Designing a nanobody against an ACT domain-containing protein from Amycolatopsis

Target sequence: MTLSASTVSKTPEFPSYRSMTTHVVGGLAGVLRVVSLLHSRRYAVRNLGVSVREGVVESRVDCTVLLTEAEAVLLLDRLKRMPAVVSAEKA

Starting nanobody, numbered sequentially like the target: QVQLQESGGGLVQAGGSLRLSCAASERTDDIYNMGWFRQGPGKEREFAAAIVWINGREYYADSVKGRFTISRDNDKNTVYLQMNSLKPDDTAVYYCAALAISDGKNDDDDDGEYYWGQGTQVTVSS

Predicted structure:
Amino acid sequence: MTLSASTVSKTPEFPSYRSMTTHVVGGLAGVLRVVSLLHSRRYAVRNLGVSVREGVVESRVDCTVLLTEAEAVLLLDRLKRMPAVVSAEKA
Amino acid sequence: QVQLQESGGGLVQAGGSLRLSCAASERTDDIYNMGWFRQGPGKEREFAAAIVWINGREYYADSVKGRFTISRDNDKNTVYLQMNSLKPDDTAVYYCAALAISDGKNDDDDDGEYYWGQGTQVTVSS
Repeated sequence: MTLSASTVSKTPEFPSYRSMTTHVVGGLAGVLRVVSLLHSRRYAVRNLGVSVREGVVESRVDCTVLLTEAEAVLLLDRLKRMPAVVSAEKA
Repeated sequence: QVQLQESGGGLVQAGGSLRLSCAASERTDDIYNMGWFRQGPGKEREFAAAIVWINGREYYADSVKGRFTISRDNDKNTVYLQMNSLKPDDTAVYYCAALAISDGKNDDDDDGEYYWGQGTQVTVSS
């Protein structure tokens, strides 16, 4: 018998997949900085989606990362502090 | 469907140790993480520890940090919880939990499902 996901969702310390969207300027170079942060800090990433825009428009990076609630808050804060990042939010 | 089988529970004196094991069935294609929850008498089920499969990152509740160690068998879908310096407050039913892909296919939108064992009783006497 399988228990429902609702029991686990009350436990922010248990890692679960959390989706977030980052908007970044600087074209592919901006995207690379975001992806490099995820890689260098060894986040467990899946469903990485990227829409690259050159020039003054924003690129979009969507990712789903296996995190606790506290880690998700920390990652969003780190992304928002990156010079090229315009926004980072839970999706 | 993943089935989880816990073992290793029992009665132990305060200050003692126990090691819990949880094996996932052969029906699991992908494990994202496994961990342990516990429910003490008259309390809500609470998180104890977890380990993420791909990066090995370990997570502990503050109440068990430093006393409990989670690990996995690299060759199997099995997780262990080494519980040292046990206290009467650690008395609980311990449930193995897993986040795992259910069919091992259409994984681009599969954040996984949660699976639970039936629980194993740990009783710490003073």

All structures and binding effects described here come from computation, not measurement.

The first mutant combines V52F and Y59F in CDR2. V52 rests against target P15 and L66, while Y59 lies on target P15, T68 and E71 and hydrogen-bonds to E71. Predicted affinity is far lower than for the starting design, and no reliable complex emerges. Phenylalanine may crowd position 52, and at 59 it lacks the hydrogen-bonding hydroxyl.

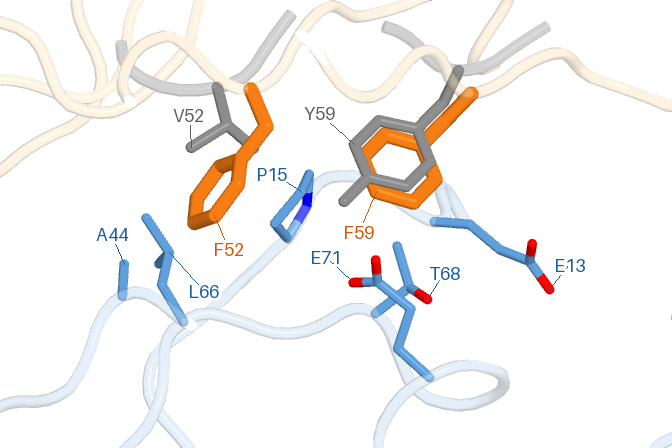
V52F and Y59F near target P15, L66 and E71, with old side chains gray, new ones orange and target residues blue. Here and below, any dashes link polar atoms that lie close in one sampled model; the text goes by what most predictions agree on, which may be fewer bonds.

Again from the start, Y59M replaces that tyrosine, and D111V replaces a CDR3 aspartate touching target Y17. The predicted effect is strongly negative, with no trustworthy binding mode. Both mutants so far remove the hydrogen bond to E71, which suggests that it matters, though neither tests it alone.

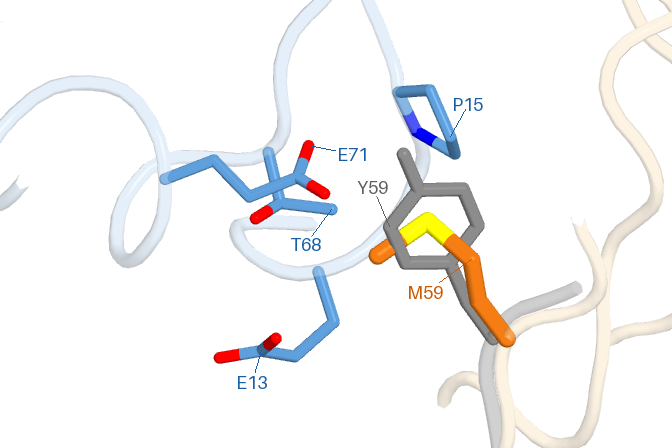
Y59M beside target P15, T68 and E71.

The next mutant carries A50L, N55D, D108E and Y115R. In CDR2, A50 touches target F14 and N55 hydrogen-bonds to the backbone of target R42. In CDR3, the D108 backbone bonds to target N47, and Y115 touches target T2. The calculation strongly disfavors this combination and cannot place it confidently. Leucine may not fit beside F14, but any of the four could be responsible.

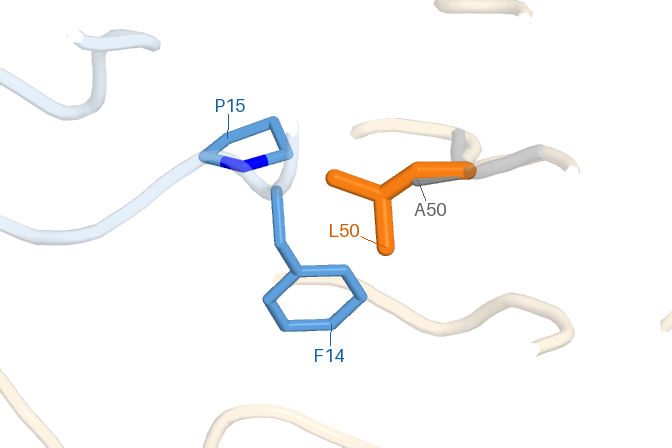
A50L near target F14 and P15, with the mutant laid onto the earlier pose.

Y32P and N33V alter CDR1, where Y32 leans on target Y17, and N33 touches target F14 and hydrogen-bonds to the backbone of target P15. This mutant is predicted to bind more tightly and becomes the best design so far. P32 keeps the Y17 contact, and V33 meets F14, P15 and target L66. Binder I101 gains target Y17 and R46, while D107 and D108 lose their backbone bonds to the target. Valine probably suits this nonpolar patch better than an amide does.

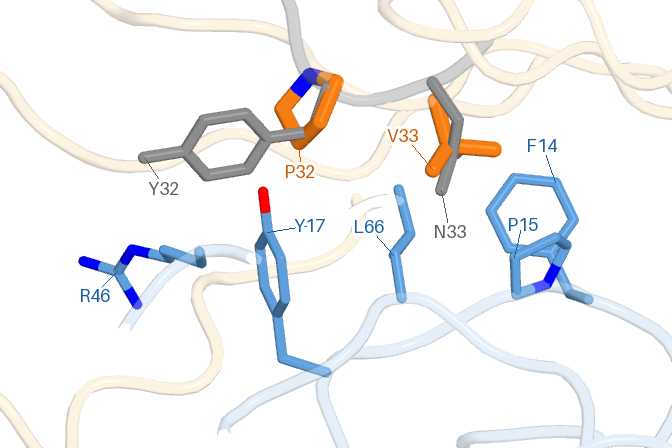
Y32P and N33V among target F14, P15, Y17 and L66.

On this new background come R57L and Y114D. R57, in CDR2, forms a salt bridge with target E71 and a hydrogen bond to the backbone of target R41. Y114, in CDR3, covers target V8 and F14. The mutant ranks about the same and is not kept. The binder shifts, L57 and D114 hardly reach the target, and V33 loses P15 and L66. New contacts from N55 to target R42 and L99 to F14 may compensate, but the contacts do not really explain the tolerance.

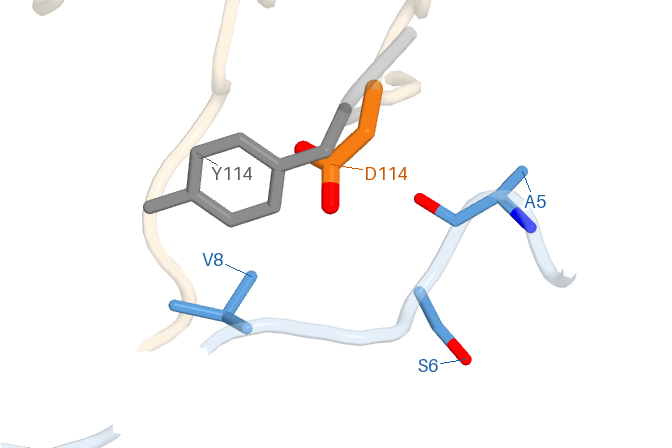
Y114D near target A5, S6 and V8, with the old binder laid onto the new pose.

V52I enlarges the valine on target P15 and L66, and I101P replaces the CDR3 isoleucine on target Y17 and R46. The predicted effect is positive, and both are carried forward. In a shifted pose, I52 keeps its partners, P101 only grazes Y17 and P32 loses it. Binder L99 gains target S16, and S102 lies against Y17 with a backbone hydrogen bond. One extra carbon may fill the space at 52 where a ring seemed excessive, and proline may reshape the loop usefully.

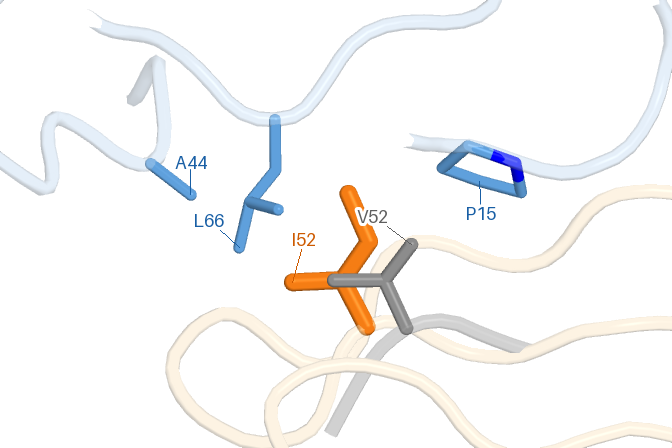
V52I beside target P15, A44 and L66.

Two CDR1 substitutions follow: V33I, at the valine on target F14, P15 and L66, and G35M, at a glycine that scarcely reaches F14. Predicted affinity is lower, so neither is retained. M35 now contacts F14, but I33 and A50 lose it as the binder moves, and the S102 bond to target Y17 breaks. The added bulk probably pushes the partners out of register.

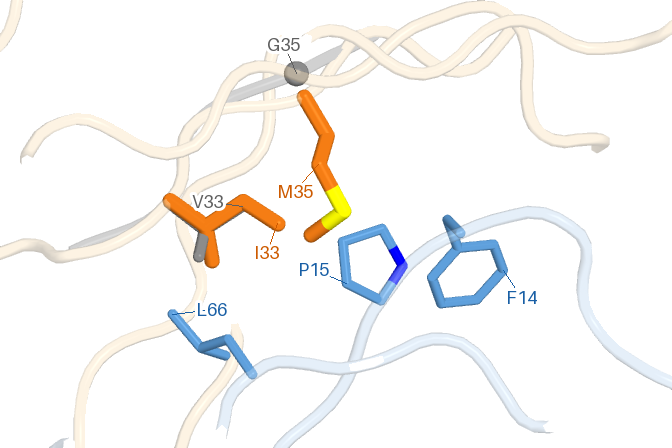
V33I and G35M near target F14, P15 and L66, with the old binder laid onto the new pose.

In CDR3, S102P replaces the serine that touches and bonds to target Y17, and Y114L replaces the tyrosine on target V8 and F14. The calculation favors this pair, giving a new best design so far. L114 keeps both nonpolar partners. P102 gives up the hydrogen bond, but it joins P32 and P101 against Y17, and D111 gains a backbone-to-backbone bond with that residue. Proline rings stack well on aromatic rings, which may explain part of the gain.

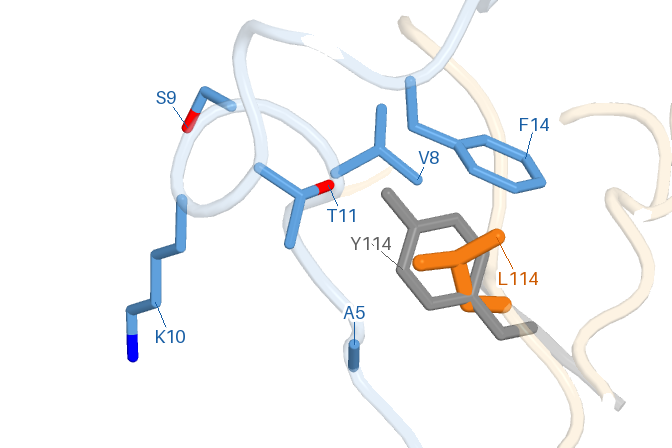
Y114L beside target V8, T11 and F14.

P102L changes that new proline on target Y17, and D111F removes an aspartate that bonds to the Y17 backbone and forms a salt bridge with target R18. Predicted affinity is essentially unchanged, and the pair is dropped. L102 touches Y17, the backbones of L102 and A100 bond to it, and F111 reaches target V8, S9 and R18. These gains seem to offset the lost D111 bonds and the lost contacts of A97 and P101.

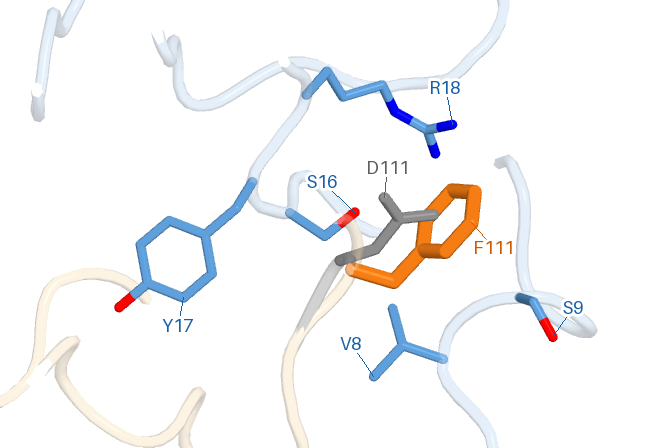
D111F among target V8, S9, Y17 and R18.

D108T and D109H sit in CDR3, where D108 only brushes target T7 and D109 has no lasting contact. The predicted effect is neutral, so the best design so far stands. T108 stays clear of the target, while H109 touches target A91 and hydrogen-bonds to its backbone. A contact with the exposed end of the chain is probably worth little.

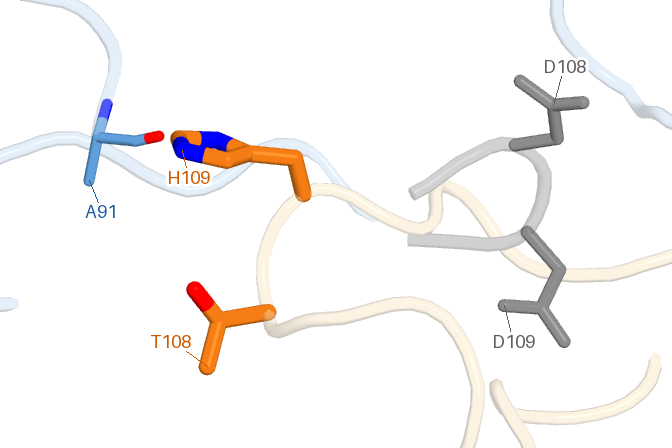
D108T and D109H with target A91, the old binder laid onto the new pose.

P101V replaces a proline on target Y17, and D109G changes the same unengaged aspartate. This mutant ranks lower and is set aside. G109 makes no steady contact, and V101 only skims Y17 and target R46. P102 and D111 lose their hold on Y17, and I54 leaves target A44. Removing a proline and adding a glycine may loosen this part of CDR3.

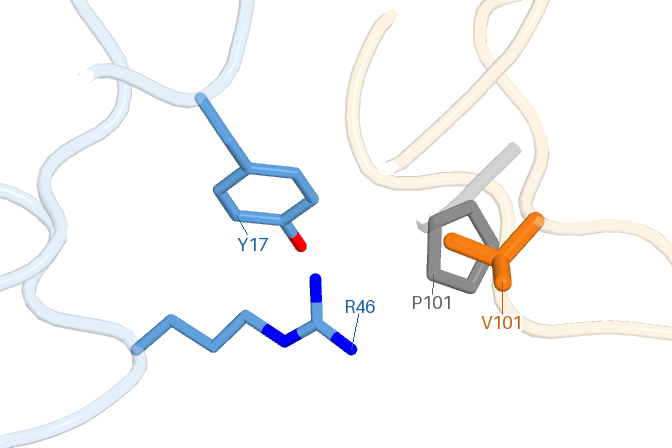
P101V near target Y17 and R46.

G35F puts a ring on the glycine at the edge of target F14, and N55R replaces the asparagine bonded to the backbone of target R42. The mutant is predicted to bind far more weakly, and no dependable complex is found. As with methionine, position 35 may lack room. Arginine at 55 would also bring positive charge near R42.

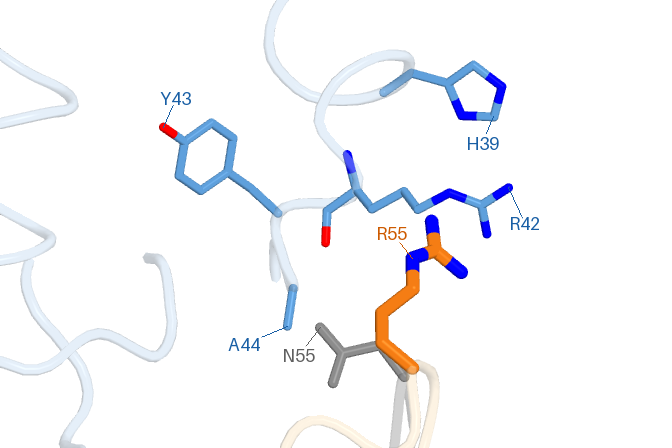
N55R beside target R42, Y43 and A44.

A50S and L99T make two nonpolar positions more polar. A50 touches target F14, and L99, in CDR3, lies on target S16 and Y17. The predicted effect is strongly negative. S50 keeps F14 and adds a hydrogen bond to the backbone of target E13, but T99 contacts F14 instead of S16 and Y17. P101 and D111 also lose Y17, and A97 loses F14. Leucine may be needed to seat the loop against this target strand.

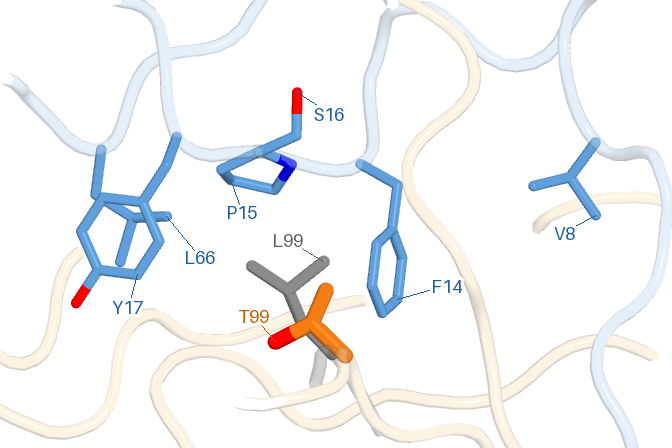
L99T near target F14, S16 and Y17.

L99P changes the same leucine, together with E113P at a CDR3 glutamate that just reaches target A5 and S6. This mutant ranks far lower. The pose moves, P99 barely meets target F14, and P113 has no steady partner. Binder P32, A97 and P101 lose target L66, F14 and Y17, respectively. These prolines may distort the base of the loop, and position 99 again loses leucine's reach.

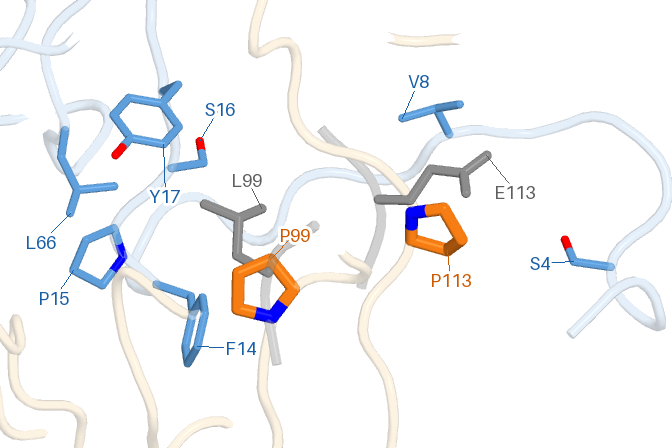
L99P and E113P with target V8, F14, S16 and Y17.

Another mutant combines I54A in CDR2 with A100G, D109P and D111G in CDR3. I54 touches target A44, A100 grazes target Y17, D109 is unengaged, and D111 bonds to the Y17 backbone and pairs with target R18. Predicted affinity is higher, and all four are kept. A54 leaves the target, P109 and G111 touch it only lightly, and P101 loses Y17. In the shifted pose, however, the G100 backbone bonds to Y17 and the D29 backbone to target R46. The glycines may let the loop settle closer, though no single substitution can be credited.

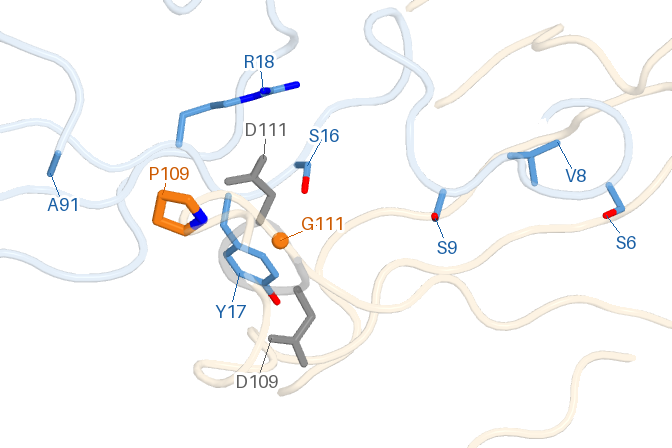
D109P and D111G near target S16, Y17, R18 and A91.

L99F, P102T, D110N and G112A all fall in CDR3. L99 lies on target S16 and Y17, P102 rests on Y17, and G112 brushes both. D110 now forms salt bridges with target R18 and K90, hydrogen-bonds to target S16 and S19, and touches Y17. The calculation strongly disfavors this mutant. F99 spreads across target V8, F14, S16, Y17 and L66, and A112 meets Y17, but the binder shifts, T102 loses contact and N110 barely reaches Y17. D29 and P32 also lose target R46. The extra packing probably cannot repay the loss of the D110 network.

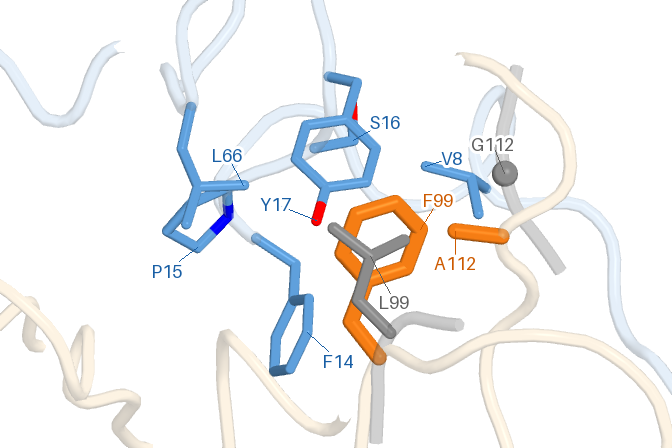
L99F and G112A among target F14, S16, Y17 and L66.

The best design overall carries Y32P, N33V, V52I, I54A, A100G, I101P, S102P, D109P, D111G and Y114L. It is predicted to bind far more tightly than the start, with a confidently modelled interface.

Final sequence: QVQLQESGGGLVQAGGSLRLSCAASERTDDIPVMGWFRQGPGKEREFAAAIIWANGREYYADSVKGRFTISRDNDKNTVYLQMNSLKPDDTAVYYCAALGPPDGKNDDPDGGELYWGQGTQVTVSS

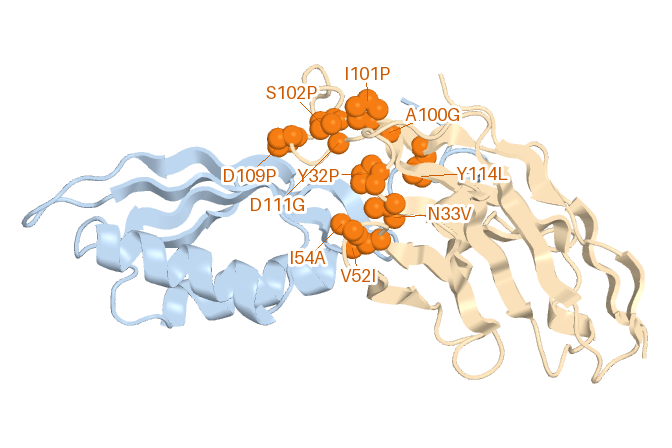
The whole final complex, with the target pale blue, the binder pale orange and side chains that differ from the start as orange spheres.

The predictions favor a close nonpolar fit around target V8, F14, P15 and L66. Binder V33, A50, I52 and L114 provide it with small or medium side chains, helped by framework F37, F47 and W116. Along target S16 and Y17, the favored design has leucine at 99, prolines at 32 and 102, and a backbone hydrogen bond from G100. Polar partners complete the interface: D110 for target R18 and K90, Y59 for target E71, and N55 for the backbone of target R42. R57 also pairs with E71, but appears more dispensable.

The calculation disfavors mutants that add bulk at 35 or 50, put an aromatic ring at 52, or replace N55, Y59 or L99. Since substitutions were always made in groups, these are tendencies and not individual effects. Across them, the predictions favor keeping the fit around F14 and Y17 over simply adding contacts.